Walk-through of a nanobody design against a bacterial phosphoesterase

The target is a phosphoesterase from Bacteria, and the binder is a nanobody (VHH). Residues are numbered sequentially along each chain as shown, not by an antibody scheme.

Target sequence: MKIAIVSDSHDNLATLEKAFSYLNKEGIKTVVHCGDVCAPGTLKEISRLFPGEIHLVFGNVDGDQYSMLKAREEGKLPNVKFYGDSGELDIDGRRIAFCHKPLPAQGLAASGKYDLVFYGHTHQPGEEKTGKCRLVNPGTLAGMFSKATFAVYDTKTDKLELKLVEKLQESKN
Starting nanobody sequence: EVQLVESGGGLVQAGESLRLSCAASGSTSNIFSMGWYRQPPGKQREGVAAIYDSDSTEYAESVKGRFAISKANAKNTVYLQMNSLRPEDTAVYYCKVLVNMRHYWGQGTQVTVSS

Structure prediction before any mutation:
């Protein structure tokens, strides 16, 4: 299956709308969000825009985590799963970990437990290996000091593809 | 596999200009971005400029207005025009290319700016 990895949206609703419109058109049902959303209202909008499952860790500027967790408890974020500071998934036998900051991500990658580790924080997209583990940053959806990007991972082919959000806009005109 | 060949470095006086070039060869289909980093003496490597396959550009604050990045897609080549050079621009300059989620680095070219 294909899953999307996004991070560091920093309340940029315009790039979120473009990115999630693409994911919905591609039939992608799973998103991993590596943190820095940042406002509870932005998370509510992400939940509305993407009907599939959203797996979220907190970043360093997610300042109102209590309101996010309370909204989830009250049923207002039915498709959002919170993992605290780090999370893990097994999808089609691919062992995946995710967190926000690079040092914890490097530790997870070095553990030998995971095939892929996703992280954010630096806003710099790319992949490197630690042993056999693929350590991956999808870039930022903010688009403030770096161009907005995200990644798509295909569990069947083991391929990662980086997407530049500004190229995704199909004219509604 | 991607190989990068850098050129254009050298010794210049403050206020002068240099143009760096970097040609990418090998598996260069779908280059996502190309750019330049530098490592000043005794300091960590830092980003200078990047250009994306959308032709959008980014610059470090310290070089905005003085440096210009450009590319020739037919040649898979990125250029860095460095104007109004300062002694603080002295560094080894590295070409970087992002292809298929992987970063490829050149060997570096020395730029030295004397007062």
């Amino acid at each position: 299956m294909k899953i999307a990895i996004v991070s560091d949206s920093h309340d940029n609703l315009a790039t979120l709308e473009k990115a999630f419109s693409y994911l919905n058109k591609e039939g992608i049902k799973t998103v991993v969000h590596c943190g820095d959303v940042c406002a509870p209202g932005t998370l509510k909008e992400i939940s509305r825009l993407f009907p599939g499952e959203i797996h979220l860790v907190f970043g360093n500027v997610d300042g109102d985590q209590y309101s996010m967790l309370k909204a989830r408890e009250e049923g207002k974020l039915p498709n959002v799963k919170f993992y605290g500071d780090s999370g893990e998934l097994d999808i089609d036998g691919r062992r995946i970990a995710f967190c926000h900051k690079p040092l914890p991500a490097q530790g997870l990658a070095a553990s030998g437990k995971y095939d892929l580790v996703f992280y954010g924080h630096t806003h710099q997209p790319g992949e490197e290996k630690t042993g056999k583990c693929r350590l991956v940053n999808p870039g930022t959806l903010a688009g403030m000091f770096s161009k907005a990007t995200f990644a798509v991972y295909d569990t069947k082919t083991d391929k990662l593809e980086l997407k530049l959000v500004e190229k995704l806009q199909e004219s509604k005109n | 596999e991607v190989q990068l060949v850098e050129s254009g470095g050298g010794l210049v006086q403050a206020g002068e200009s240099l143009r760096l070039s970097c040609a990418a060869s090998g598996s260069t289909s779908n280059i996502f971005s190309m750019g330049w980093y530098r490592q000043p003496p005794g300091k960590q490597r830092e980003g200078v400029a990047a250009i994306y396959d959308s032709d959008s550009t980014e610059y470090a604050e310290s070089v905005k207005g003085r440096f210009a990045i450009s590319k020739a897609n037919a040649k898979n080549t990125v250029y860095l025009q460095m104007n109004s050079l300062r002694p603080e621009d002295t560094a080894v300059y590295y070409c970087k290319v992002l292809v298929n989620m992987r970063h490829y680095w050149g060997q570096g070219t020395q730029v030295t700016v004397s007062s």

The structures and binding outcomes described here were all computed from predicted interfaces; none has been measured.

1. The first candidate carried M101N, in CDR3. In the starting design, the first incumbent, M101 packed on target G126, L160 and L162, and its backbone H-bonded with the backbone of target E127. The candidate came out ahead in the prediction and became the incumbent. N101 kept the backbone pairing, and its side chain added H-bonds to target E127 and to the backbone of target L160, while still packing on L162. Nearby, binder L98 now packed on target P125 and L162. A likely reason is that a small polar side chain can satisfy polar groups here that methionine could not.

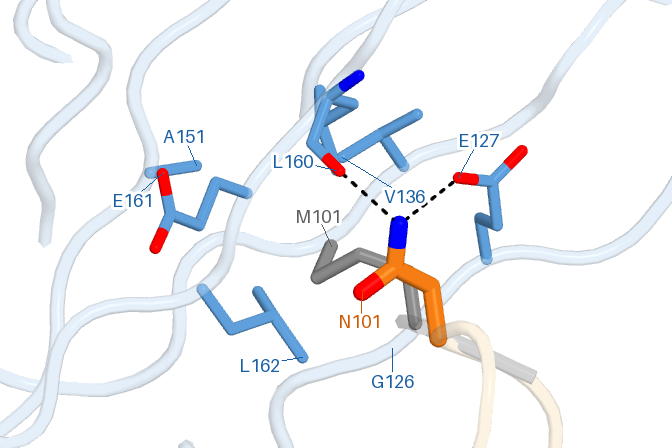
Close-up of M101N, with the old side chain in gray, the new one in orange and target residues, including E127, L160 and L162, in blue. Dashes in these pictures mark polar contacts in a single prediction; the text follows the consensus of the predictions, so the two can differ.

2. The next candidate changed the same CDR3 position again, with N101H. The incumbent's N101 held target E127 through both backbone and side chain, and its side chain also reached the backbone of target L160. The mutation was predicted to be strongly deleterious, and the incumbent stayed. The model could not settle the candidate on the target with any confidence, so there are no new contacts to read. Histidine is also polar, but its ring is bulkier than asparagine's side chain and may not fit the same space.

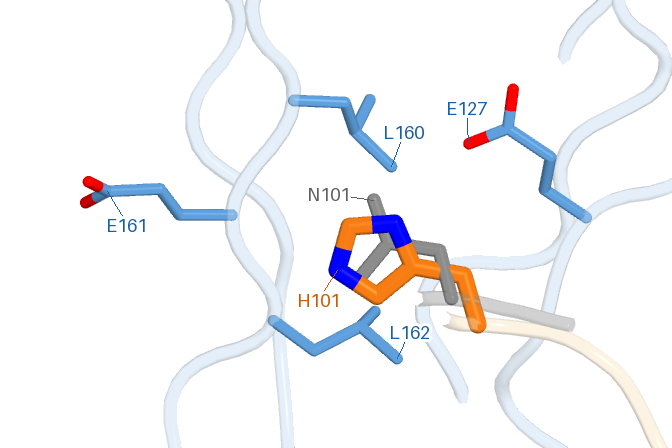
Close-up of N101H, with target E127, L160, E161 and L162.

3. This candidate combined F32N, in CDR1, with K96L, in CDR3. F32 packed on target T149, L162, K163 and L164, whereas K96 made only marginal contact with target Q124. The modelled interface deteriorated badly, and the incumbent was kept. No reliable placement emerged for either new residue. Losing the aromatic ring at position 32 is a plausible cause, but this pair alone cannot say which mutation did the damage.

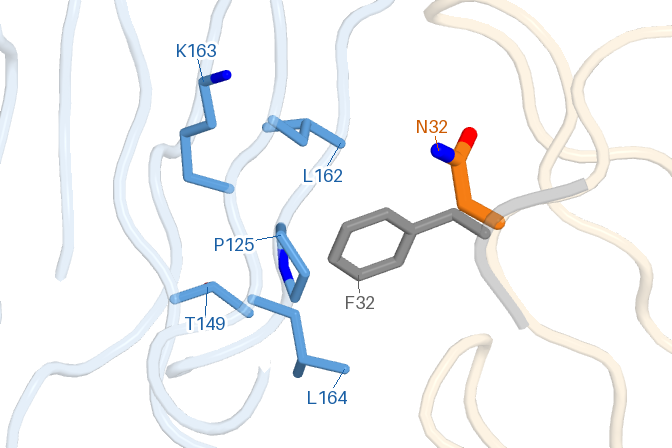
Close-up of F32N laid onto the earlier design's pose, with target T149, L162, K163 and L164.

4. Here F32N was tried by itself, with K96 left in place. The residue being replaced was the same CDR1 phenylalanine, resting on target T149, L162, K163 and L164. Predicted affinity fell sharply, and the incumbent held its place. Again the model gave no trustworthy complex. F32N is therefore enough to cause a large loss without K96L, probably because a small polar side chain cannot replace the phenylalanine's broad nonpolar surface. What K96L does alone remains unknown.

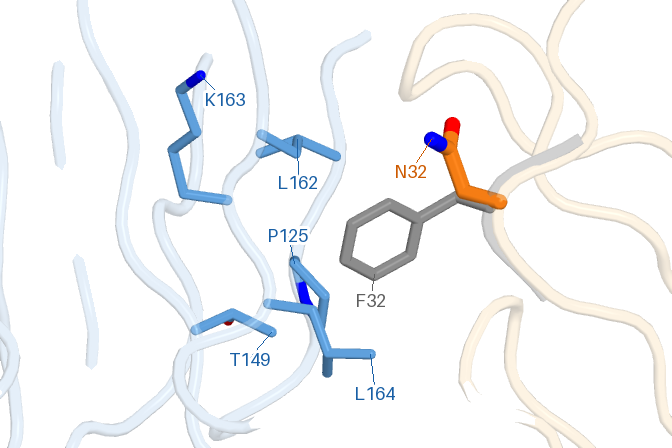
Close-up of F32N as a single mutation, laid onto the earlier design's pose, with target T149, L162, K163 and L164.

5. Attention moved to CDR2 with S54W. The incumbent's S54 H-bonded to target E166 and packed on target E166 and K167. The candidate came out far behind in the prediction and was dropped. Its binding pose could not be modelled confidently. Tryptophan is much larger than serine and has no hydroxyl with which to keep the H-bond to E166, so either its size or the lost polar contact could explain the result.

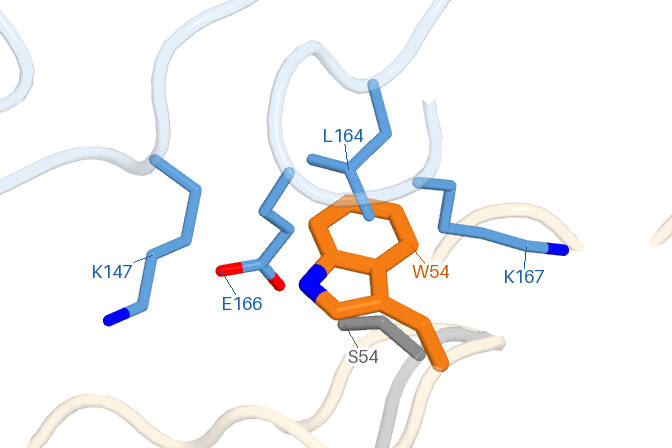
Close-up of S54W laid onto the earlier design's pose, with target K147, L164, E166 and K167.

6. A double candidate joined S56R, in CDR2, to N101H, in CDR3. S56 H-bonded to target E166; N101 H-bonded to target E127 and to the backbone of target L160. Together the mutations were predicted to be highly harmful, and the incumbent was unchanged. The prediction offered no dependable pose. N101H had already produced a large loss alone, so it may account for this one too. Whether S56R helps or hurts cannot be judged from this pair, even though arginine's positive charge might seem suited to E166.

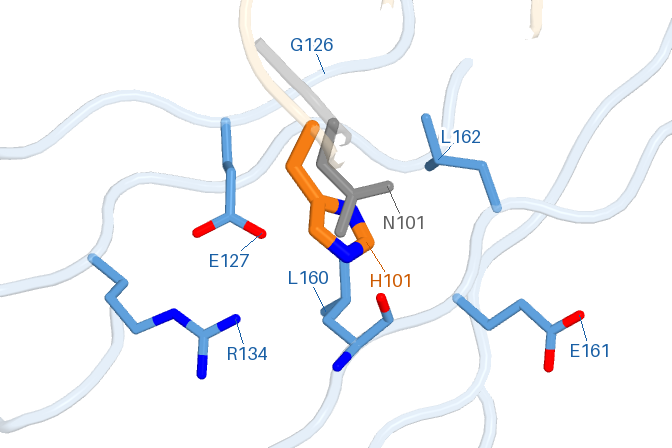
Close-up of N101H from the double candidate, laid onto the earlier design's pose, with target E127, R134, L160 and L162.

7. F32L put a different nonpolar residue at the CDR1 position. F32 was still packed on target T149, L162, K163 and L164. The outcome was a steep predicted loss, and the incumbent remained. Once more, the complex could not be placed with confidence. Leucine is hydrophobic but smaller than phenylalanine and not aromatic, which suggests that greasiness alone is not enough at this position.

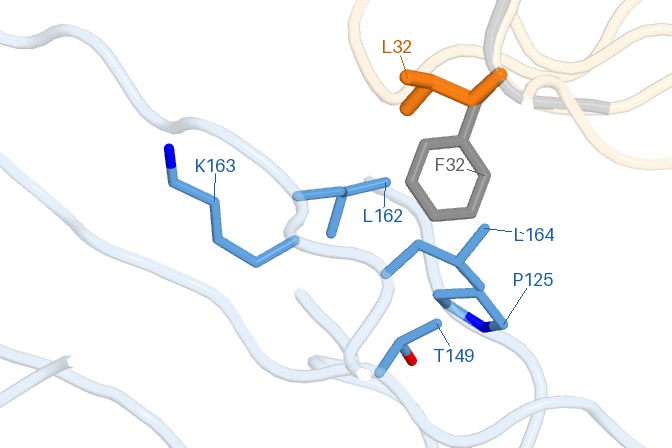
Close-up of F32L laid onto the earlier design's pose, with target T149, L162, K163 and L164.

8. Two mutations came together next: Y52W, in CDR2, and H103N, in CDR3. Y52 packed on target K147 and L164, while the side chain of H103 H-bonded to the backbone of target P125. The pair was predicted to be beneficial, and this candidate became the new incumbent. W52 packed on target S146 as well as K147 and L164, and N103 preserved the H-bond to P125. Binder E58 exchanged its H-bonds to the backbone of target S146 and K147 for a salt bridge with K147. The larger aromatic surface of tryptophan may have helped, but the two mutations were never separated, so neither can claim the gain.

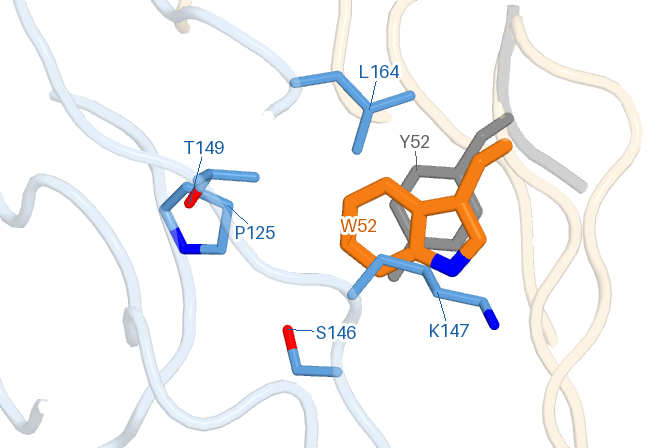
Close-up of Y52W, with target P125, S146, K147, T149 and L164.

9. This candidate paired F32S, in CDR1, with E58V, in CDR2. F32 packed on target T149, L162, K163 and L164; E58 packed on target F145 and K147 and formed a salt bridge with K147. The candidate fell far behind the incumbent, which was retained. No confident arrangement was found. Serine removes the ring and valine removes a negative charge facing a lysine, so both changes are suspect, and their shares cannot be divided.

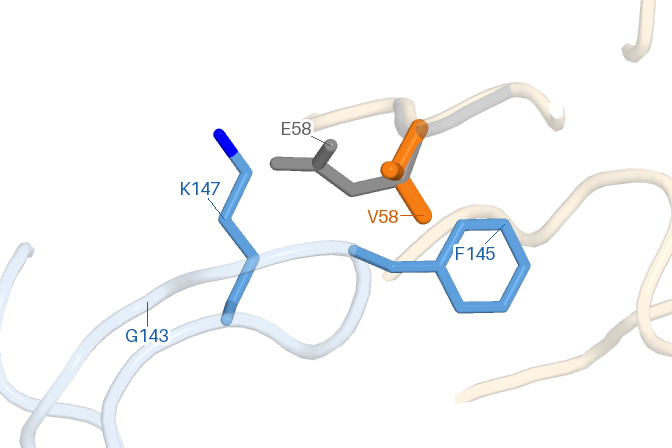
Close-up of E58V laid onto the earlier design's pose, with target G143, F145 and K147.

10. N101M restored the original CDR3 methionine, now alongside W52 and N103. It replaced an asparagine whose side chain H-bonded to target E127 and to the backbone of target L160. The mutation was predicted to be deleterious, a plain loss rather than a collapse, and the incumbent stood. M101 kept the backbone pairing with E127 and packed on target G126, L160 and L162, but the side-chain H-bonds were gone. Binder F32 also lost its packing on target T149 and L164. The likeliest reading is that the asparagine's polar contacts are worth more than methionine's extra nonpolar contact.

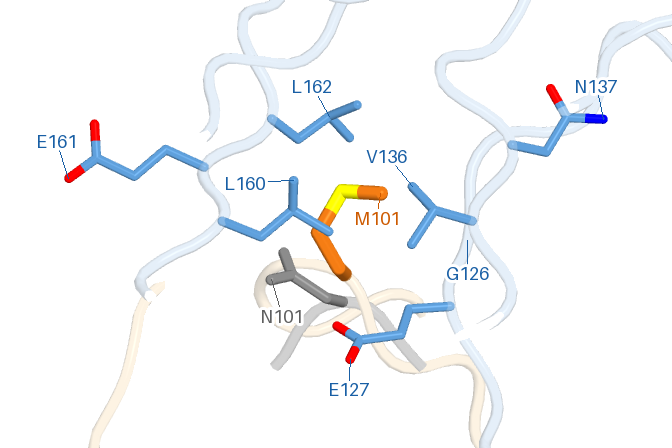
Close-up of N101M, with target G126, E127, L160 and L162.

11. N101R tested a long, charged side chain at the same position, in place of the asparagine that H-bonded to target E127 and the backbone of L160. Predicted affinity dropped heavily, and the incumbent was kept. R101 did form a salt bridge with target E127, retained the backbone pairing and packed on target L160 and L162. However, it no longer H-bonded to the backbone of L160, and its positive charge lay close to that of target R134. That repulsion, together with arginine's size, may outweigh the new salt bridge.

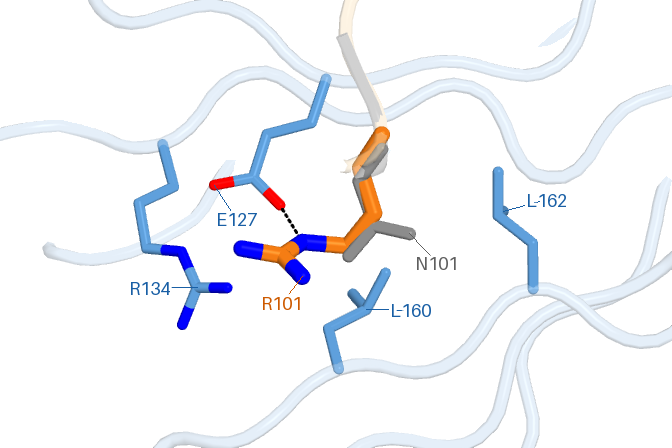
Close-up of N101R, with target E127, R134, L160 and L162.

12. Two CDR3 mutations followed, L98M + N103F. L98 packed on target P125 and L162, and the side chain of N103 H-bonded to the backbone of P125. The modelled interface deteriorated severely, leaving the incumbent in place. Neither new side chain could be positioned reliably. Phenylalanine cannot make the H-bond that N103 supplied, which is one possible cause, though L98M was changed at the same time and its effect is unresolved.

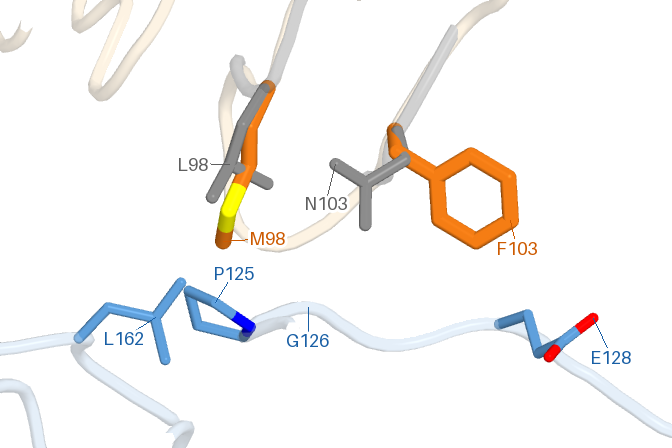
Close-up of L98M and N103F laid onto the earlier design's pose, with target P125, G126, E128 and L162.

13. R102Y altered the neighboring CDR3 position. In the incumbent, R102 only grazed target E127; in the starting design it had sat near the like-charged target K129. The mutation was predicted to be helpful, and the candidate became the incumbent. Y102 H-bonded to target E127 and packed on target E127 and E128. Binder E58 returned to H-bonding with the backbone of target K147 and gave up its salt bridge there. Tyrosine probably suits this spot because it offers both a ring and a hydroxyl, without arginine's positive charge near K129.

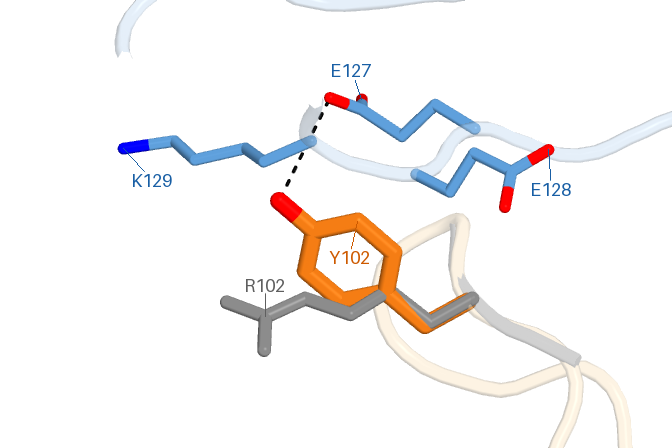
Close-up of R102Y, with target E127, E128 and K129.

14. D53W returned to CDR2, where D53 formed a salt bridge with target K167. The candidate was predicted to be far weaker than the incumbent, which remained. W53 packed on target L164 and K167, but the salt bridge was lost. Around it, binder W52 no longer packed on target P125, and binder S54 no longer packed on target E166. Extra aromatic contact apparently did not compensate for removing a negative charge opposite a lysine.

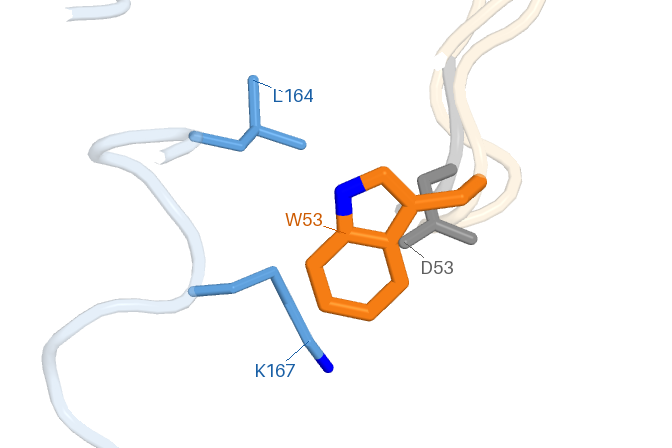
Close-up of D53W, with target L164 and K167.

15. F32D + L98K placed charges at two nonpolar positions. F32 packed on target T149, L162, K163 and L164, and L98 on target P125 and L162. The pair came out far behind, and the incumbent was not replaced. The nanobody was modelled on a different part of the target: D32 H-bonded to target H10 but lay near the like-charged D11, while K98 formed a salt bridge with D11 and H-bonded to the backbone of H10. Charged side chains are poor substitutes for nonpolar packing, which may be why the original site was abandoned. The two contributions remain entangled.

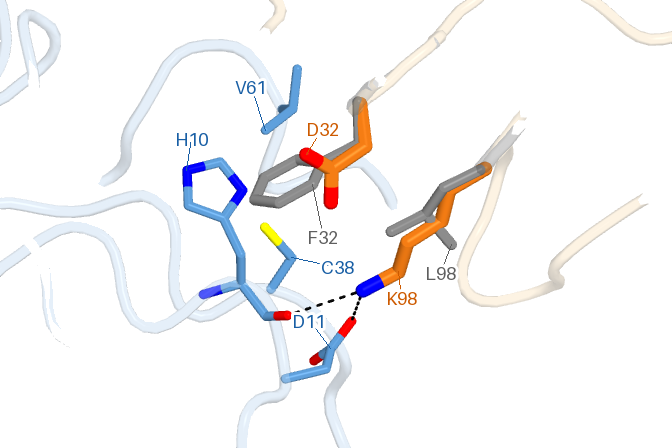
Close-up of F32D and L98K, with the old binder laid onto the new pose and target H10, D11, C38 and V61 drawn.

16. F32A + S54Q combined CDR1 and CDR2 changes. F32 covered target T149, L162, K163 and L164; S54 H-bonded to target E166 and packed on E166 and K167. The result was another large predicted loss, so the incumbent continued. The model reached no firm answer on how this candidate would sit. Alanine leaves most of the phenylalanine's volume empty, a plausible cause, but S54Q cannot be assessed separately.

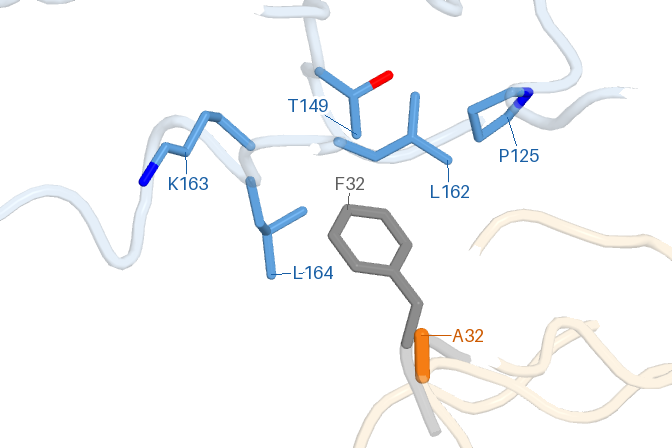
Close-up of F32A, with target P125, T149, L162, K163 and L164.

17. D53Y offered a second aromatic replacement for the aspartate that paired with target K167. It was predicted to be markedly harmful, and the incumbent was kept. Y53 packed on target L164 and K167, but the salt bridge disappeared and the whole pose shifted. Binder E58 lost its H-bond to the backbone of target K147, and binder Y102 lost its H-bond to target E127. As with tryptophan, the ring seems unable to stand in for the negative charge.

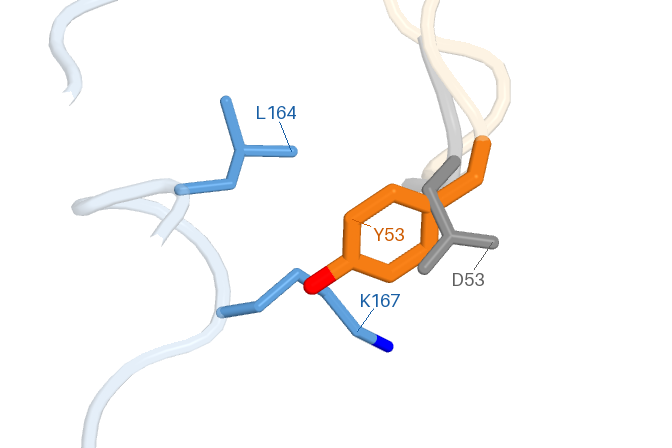
Close-up of D53Y, with target L164 and K167.

18. The last candidate, F32Y, kept an aromatic ring in CDR1 and added a hydroxyl. The F32 it replaced packed on target T149, L162, K163 and L164. Predicted affinity fell steeply, and the incumbent was not displaced. No pose could be trusted. The added polar hydroxyl may be poorly tolerated against this largely nonpolar patch, but without a reliable structure the contacts cannot confirm it.

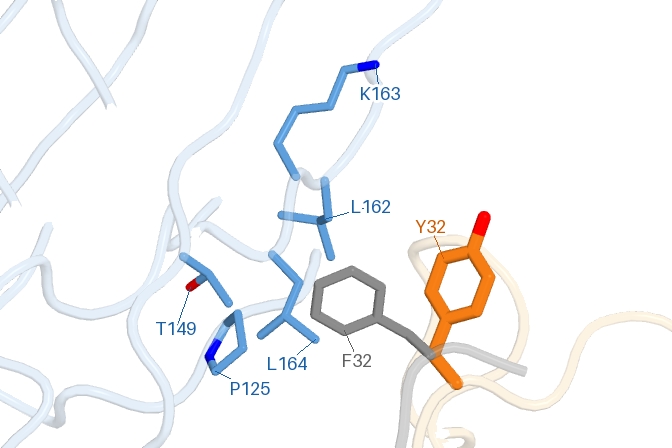
Close-up of F32Y, with target P125, T149, L162, K163 and L164.

The best design overall was therefore the candidate with R102Y, which also carried M101N, Y52W and H103N. It was predicted to be far better than the starting design, although its modelled interface is only moderately confident.

Final nanobody sequence: EVQLVESGGGLVQAGESLRLSCAASGSTSNIFSMGWYRQPPGKQREGVAAIWDSDSTEYAESVKGRFAISKANAKNTVYLQMNSLRPEDTAVYYCKVLVNNYNYWGQGTQVTVSS

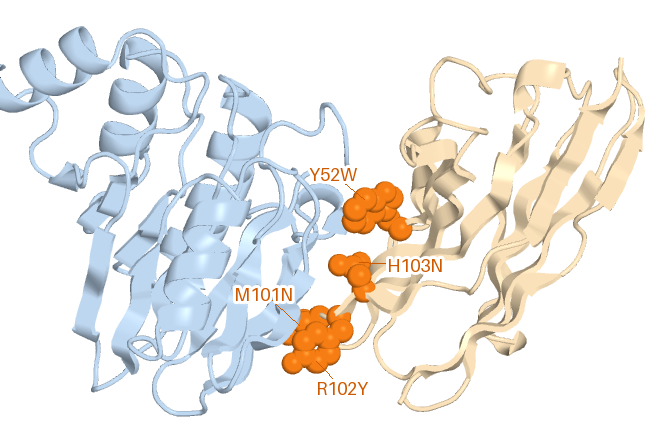
The whole final complex, with the target in pale blue, the binder in pale orange and the side chains that differ from the start as orange spheres.

What this target wants from a binder, as far as the predictions show, begins with an aromatic, nonpolar anchor at position 32. Phenylalanine packs there on target T149, L162, K163 and L164. Leucine, asparagine and tyrosine each failed alone in the prediction, and serine, aspartate and alanine failed in combinations.

At position 101, the predictions favor a compact polar side chain that can H-bond to target E127 and the backbone of L160. Methionine was plainly worse, and histidine and arginine much worse. At position 102, tyrosine was favored over arginine beside target E127 and E128. At position 53, a negative charge facing target K167 appears important, since neither tryptophan nor tyrosine could replace it.

Position 54 favors a small polar residue near target E166, and tryptophan should be avoided. Tryptophan at 52 and asparagine at 103 work well together, but their separate value is unknown. Keeping leucine at 98, serine at 56 and glutamate at 58 is the cautious choice, because changes there were tried only alongside other mutations.